Researcher: The target is an HNH domain-containing protein from Chryseobacterium artocarpi, possibly a single domain of it: MDSPEWKAKRQLVFERDENLCQECKSAPAFHVHHLTYANIFNEKLEDLLSVCAECHSKIHHQELMDKINSLKERK

The starting binder is an antibody Fv: VH: EVQLQESGPSLVKPSQTLSLTCSVTGVSITNYALNWIRKFPGNKFEYMGYILNPENIKYNPSLKSRISFTRDTSKNQFYLKLNSVTTEDTATYYCAIYYNAIWGAGTTVTVSS VL: DVVMTQSPVSLPVSLGDQASISCRSSQSLLKLYGRNFLHWFLQKPGQSPKLLIYKASNRESGVPDRFSGSGSGTDFTFKISRVEAEDLGVYFCFQLYALPYTFGGGTKLEIK

Where does it sit?

Modeller: Mainly on the target loop from Glu18 to Pro28. The heavy chain (HC) meets Glu18, Leu20 and Ser26, while the light chain (LC) covers Glu23 and Lys25 and reaches a target patch around Leu35 and Leu49. Binder residues carry HC or LC, and numbering is sequential along each chain. Every structure and binding effect here is computed, not measured.

Researcher: What does HC Tyr99 to Lys do to affinity?

Modeller: It raises predicted affinity, making this mutant the current lead. In CDR-H3, the lysine keeps the tyrosine's contact with target Cys24 and its backbone hydrogen bond to target Ser26. It also sits near the like charge of target Lys58, so the contacts don't explain the gain.

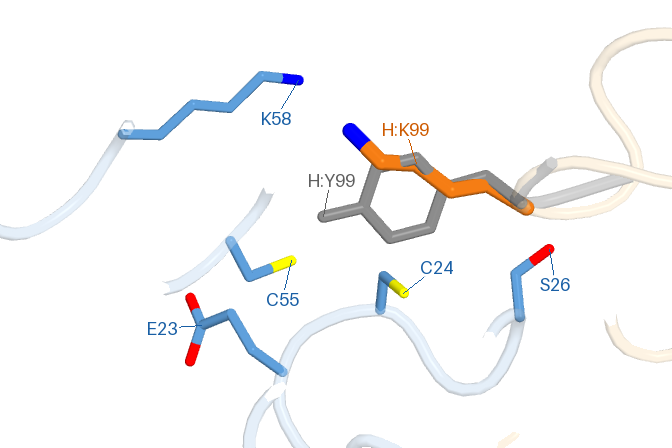
HC Tyr99 (gray) to Lys (orange), with target residues including Cys24, Ser26 and Lys58 in blue. Dashes in these pictures mark polar contacts in a single prediction; only those that persist from model to model count as bonds in the text.

Researcher: Should I expect HC Ala33 to Leu to change binding?

Modeller: Yes, for the worse in the predictions, so alanine stays. This CDR-H1 residue lies against target Ser26, their backbones hydrogen-bonded. Leucine preserves that and reaches target Leu20, but its bulk may fit poorly where the backbones come so close.

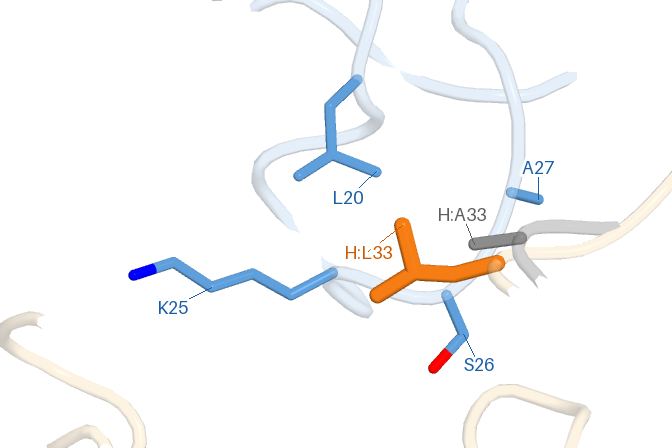
HC Ala33 to Leu, with target Leu20 and Ser26.

Researcher: Does LC Leu32 to Trp make this a better binder?

Modeller: It is predicted to, and the mutant becomes the current lead. The CDR-L1 leucine only grazes target Glu46, whereas tryptophan spreads over target Arg16, Gln22, Leu35 and Leu49. Its broad ring probably buries surface that leucine cannot reach. LC Arg35 also gains contact with target Glu23.

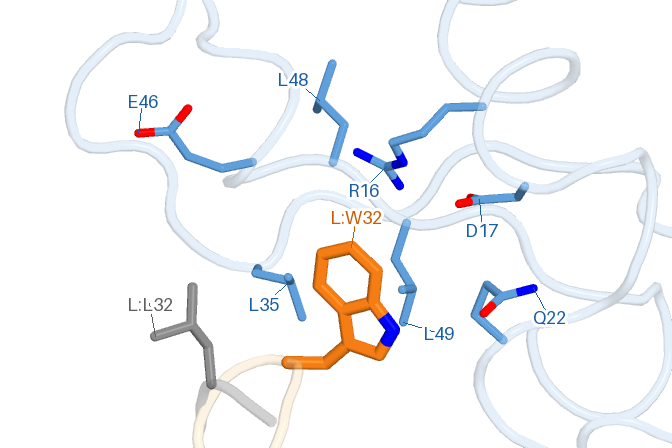
LC Leu32 to Trp, with target Arg16, Gln22, Leu35 and Leu49.

Researcher: Does LC Tyr97 to Lys leave affinity intact?

Modeller: Yes, computed affinity is about the same, and the replacement is not kept. The CDR-L3 tyrosine skims target Lys25, while lysine makes a backbone hydrogen bond to it. HC Tyr98 also picks up a hydrogen bond to target Glu54, yet these additions bring no evident benefit.

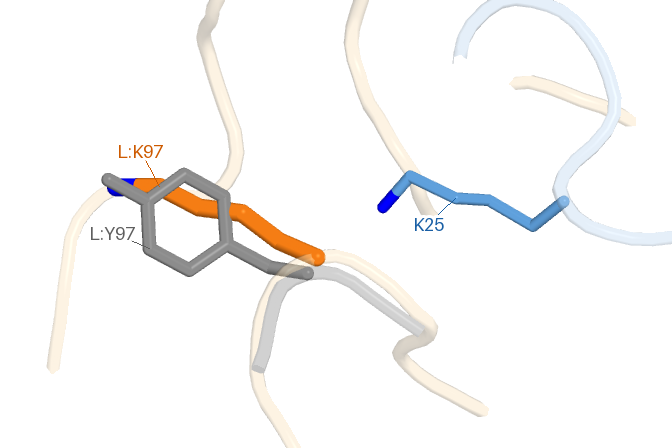
LC Tyr97 to Lys, with target Lys25.

Researcher: Does HC Tyr32 to His improve binding, or is it a liability?

Modeller: Neither, as modelled, so tyrosine stays. Both rings sit in CDR-H1 at the fringe of target Ser26 and Pro28. HC Leu52 gains contact with target Ala27, while HC Tyr98 loses a backbone hydrogen bond to target Ser26, perhaps an even trade.

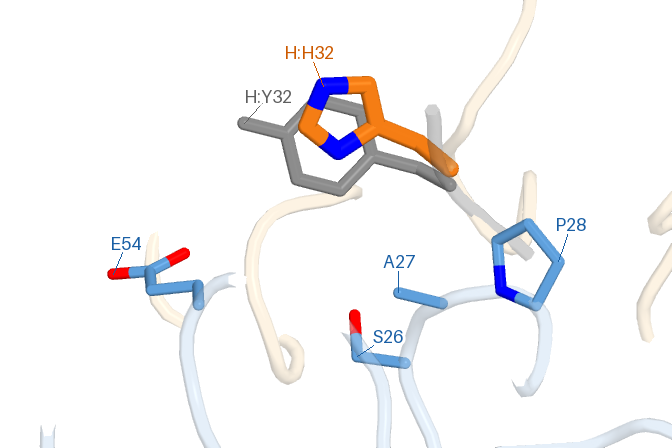
HC Tyr32 to His, with target Ser26, Ala27 and Pro28.

Researcher: What happens to affinity with HC Ala33 to Tyr?

Modeller: Predicted affinity falls sharply, and the current lead stands. Alanine fits closely against target Ser26, but this mutant cannot be placed reliably, so its contacts are unknown. Taken with the leucine result, that suggests little room for a larger side chain.

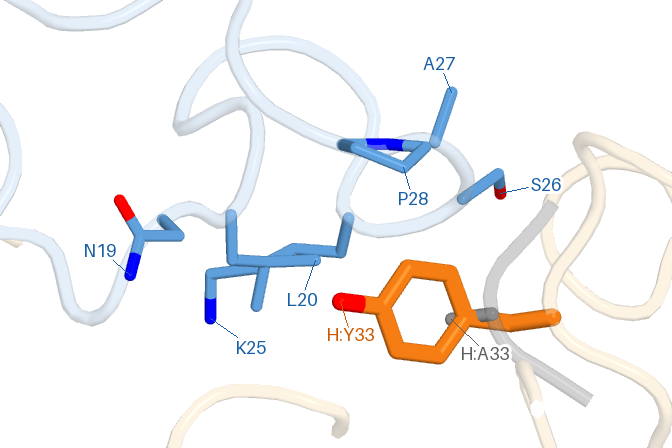
HC Ala33 to Tyr, with target Leu20, Lys25 and Ser26.

Researcher: Should I expect HC Asn31 to Phe, HC Tyr98 to Phe and LC Tyr97 to Gly together to change binding?

Modeller: Expect it to weaken, so this mutant is set aside. Before and after, HC position 31 only brushes target Ser26 through Pro28, and LC position 97 does likewise with target Lys25. Hydrogen bonds disappear between HC position 98 and target Ser26, and between LC Tyr33 and target Asp47, while LC Leu96 loosens against target Lys25. No single replacement can be blamed.

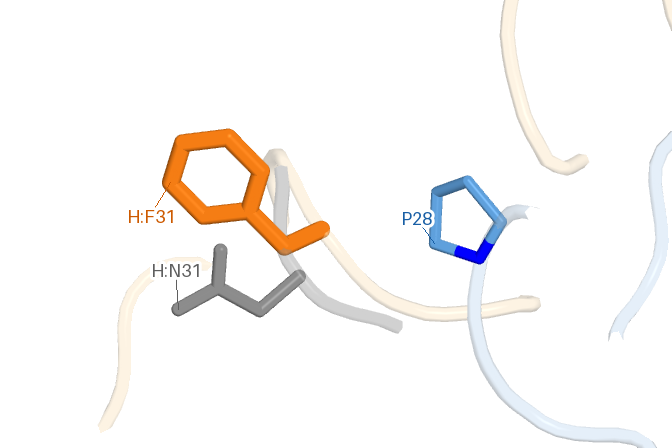
HC Asn31 to Phe, with target Pro28.

Researcher: Do HC Thr30 to Pro, LC Tyr33 to Ser and LC Tyr101 to Arg make a better binder?

Modeller: No, predicted binding is much the same, and none is kept. Serine gives up the tyrosine's hydrogen bond to target Asp47 and most of its contact with target Leu35. Arginine turns a faint CDR-L3 contact into a hydrogen bond to the backbone of target Lys25, which may compensate. HC position 30 stays marginal to target Pro28, and HC Tyr98 loses its bond to target Ser26.

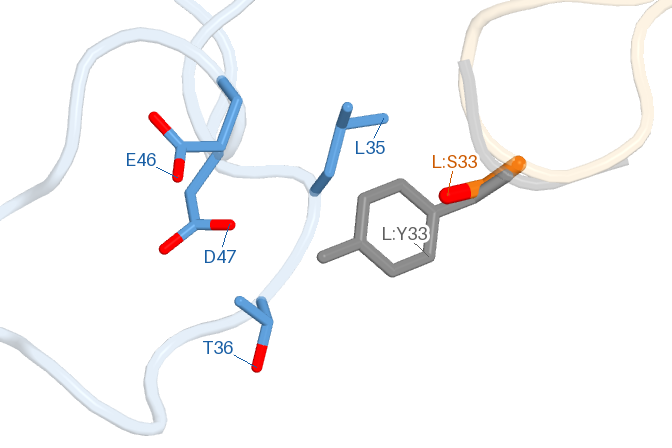
LC Tyr33 to Ser, with target Leu35 and Asp47.

Researcher: Is affinity intact after LC Lys55 to Trp?

Modeller: No, computed affinity drops steeply, so lysine stays. From CDR-L2 it forms a salt bridge with target Glu23 and hydrogen-bonds to that residue's backbone. Tryptophan loses both and rests against target Cys24. LC Trp32 also loses target Arg16, and LC Tyr33 shifts its hydrogen bond from target Asp47 to target His33. The missing charge pair is the likeliest cause.

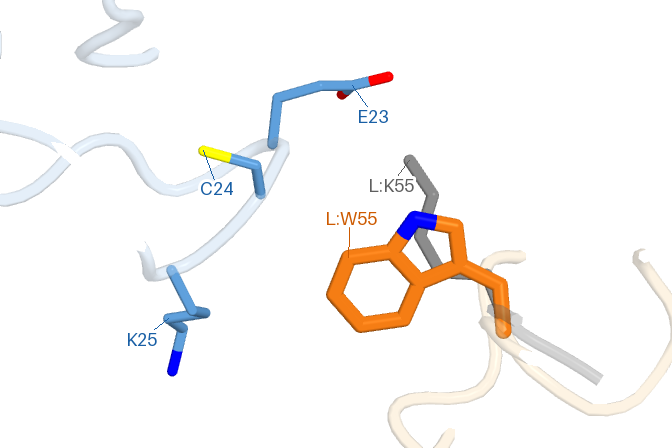
LC Lys55 to Trp, with target Glu23, Cys24 and Lys25.

Researcher: Is combining HC Tyr98 to Phe, LC Lys31 to Glu and LC Tyr97 to Gly an improvement or a liability?

Modeller: A predicted improvement, and all three enter the current lead. LC Lys31, in CDR-L1, has no lasting target contact, but glutamate forms a salt bridge with target Lys25. HC Phe98 and LC Gly97 only skim the target. Hydrogen bonds rearrange too: HC positions 98 and 99 lose theirs to target Ser26, HC Asn56 switches from target Glu18 to Asn19, and LC Tyr33 from target Asp47 to Gln22.

The other two replacements fare worse alongside HC Phe31, which makes the salt bridge a plausible explanation, though no mutant isolates it.

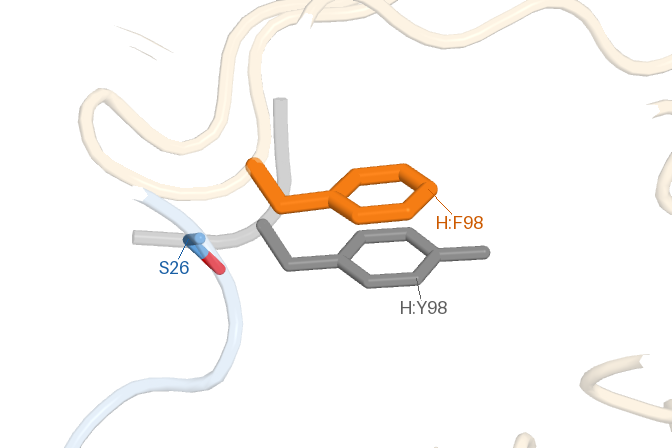
HC Tyr98 to Phe, with target Ser26.

Researcher: What do HC Tyr32 to Lys, HC Lys99 to Asp and LC Gly97 to Val do to affinity?

Modeller: They greatly reduce it in the predictions, and are dropped. In the current lead, HC Lys99 lies against target Cys24, Ser26 and Glu54. Aspartate holds only the serine and puts negative charge near that glutamate. The other two positions remain peripheral, and HC Asn56 returns from target Asn19 to Glu18. Repulsion may contribute, but the three effects cannot be separated.

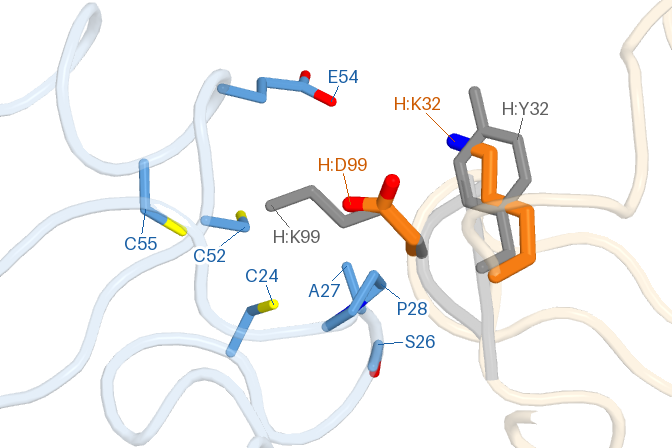
HC Lys99 to Asp and HC Tyr32 to Lys, with target Cys24, Ser26, Pro28 and Glu54.

Researcher: Should LC Leu30 to Val leave binding intact, or change it?

Modeller: Modelled binding gets worse, so leucine stays. Neither residue contacts the target consistently, yet LC Trp32 loses target Glu46 and LC Tyr33 loses target Gln22. Leucine may support the shape of CDR-L1 that positions those rings.

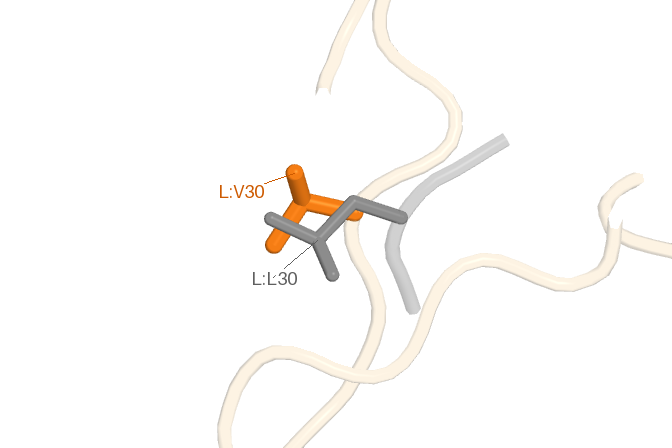
LC Leu30 to Val, with no target residue close enough to draw.

Researcher: Does the binder improve with HC Asn31 to Leu, LC Trp32 to Val and LC Leu96 to Ser?

Modeller: No, it is predicted to be worse, and the current lead holds. Valine gives up the tryptophan's contacts with target Arg16, Leu35, Glu46 and Leu49. Serine, in CDR-L3, loses the leucine's close fit and backbone hydrogen bond to target Lys25. HC position 31 stays peripheral, and LC Tyr33 lets go of target Gln22. Either smaller side chain could account for the loss.

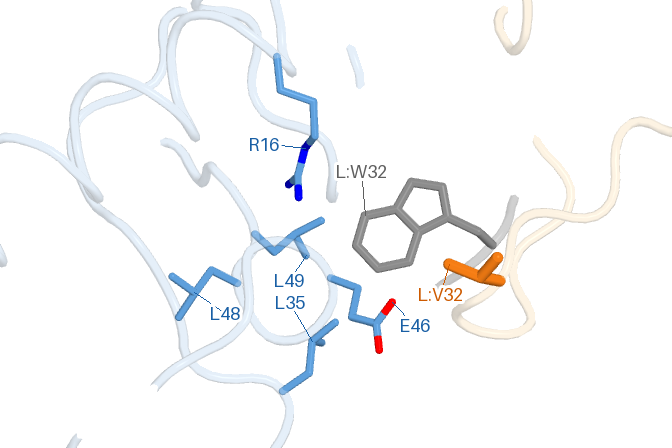
LC Trp32 to Val, with target Arg16, Leu35, Glu46 and Leu49.

Researcher: Does LC Phe37 to Val preserve affinity?

Modeller: No, predicted affinity drops a long way, so phenylalanine stays. Its CDR-L1 ring lies across target Glu23, Cys24 and Lys25, whereas valine scarcely reaches the lysine. Among other shifts, LC Arg35 loses its close fit with target Glu23. Valine is probably too small to cover this stretch.

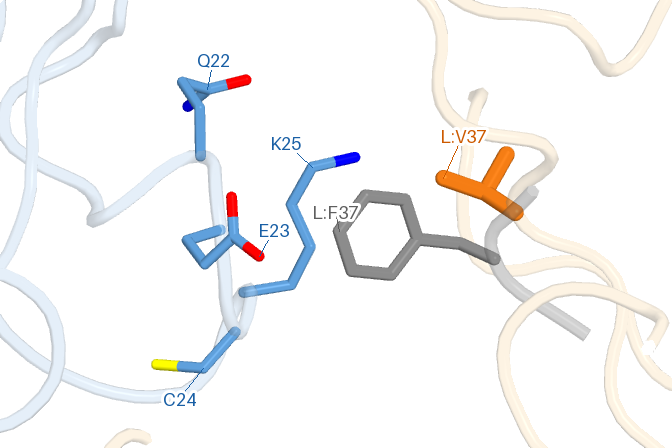
LC Phe37 to Val, with target Glu23, Cys24 and Lys25.

Researcher: Does HC Phe98 to Lys help binding, or hurt it?

Modeller: It is computed to be about neutral, and is not kept. Both residues graze target Ser26, and lysine also brushes target Glu54 without forming a salt bridge. Neighbouring HC Lys99 trades its close contacts for a backbone hydrogen bond to target Ser26.

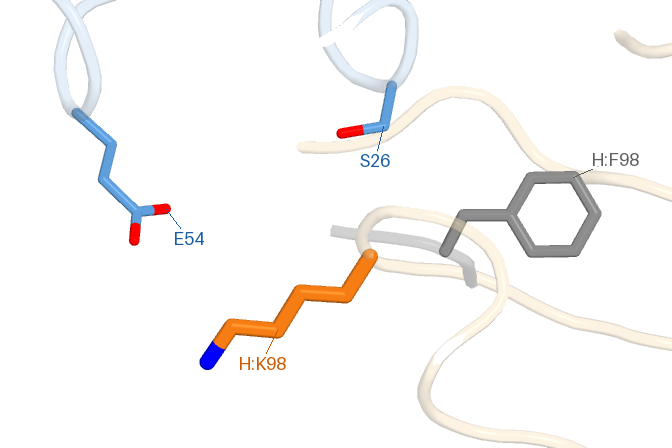
HC Phe98 to Lys, with target Ser26 and Glu54.

Researcher: Which design is best overall?

Modeller: The one with HC Tyr98 to Phe, HC Tyr99 to Lys, LC Lys31 to Glu, LC Leu32 to Trp and LC Tyr97 to Gly. It is predicted to bind far better than the start, with moderate confidence in its interface.

Its sequence is: VH: EVQLQESGPSLVKPSQTLSLTCSVTGVSITNYALNWIRKFPGNKFEYMGYILNPENIKYNPSLKSRISFTRDTSKNQFYLKLNSVTTEDTATYYCAIFKNAIWGAGTTVTVSS VL: DVVMTQSPVSLPVSLGDQASISCRSSQSLLEWYGRNFLHWFLQKPGQSPKLLIYKASNRESGVPDRFSGSGSGTDFTFKISRVEAEDLGVYFCFQLGALPYTFGGGTKLEIK

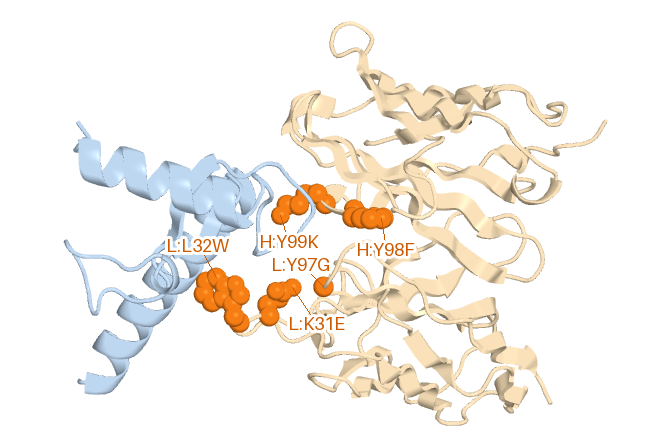
The final complex, with the target pale blue, the binder pale orange and the changed side chains as orange spheres.

Researcher: What does this target want from a binder?

Modeller: The predictions favor complementary charges along its loop: LC Lys55 and LC Arg35 at target Glu23, HC Lys58 at target Glu18, and probably LC Glu31 at target Lys25. They favor large aromatics too, with LC Phe37 across that loop and LC Trp32 over target Leu35 and Leu49. Beside target Ser26, they prefer a small HC Ala33, and lysine over tyrosine at HC position 99. HC Tyr50 and HC Leu52 cover target Leu20, and LC Leu96 holds target Lys25.

They argue against enlarging HC Ala33, swapping LC Lys55 for a neutral ring, or shrinking LC Phe37 or the apparently supporting LC Leu30. Less certainly, they disfavor an acid at HC position 99 and small side chains at LC positions 32 and 96.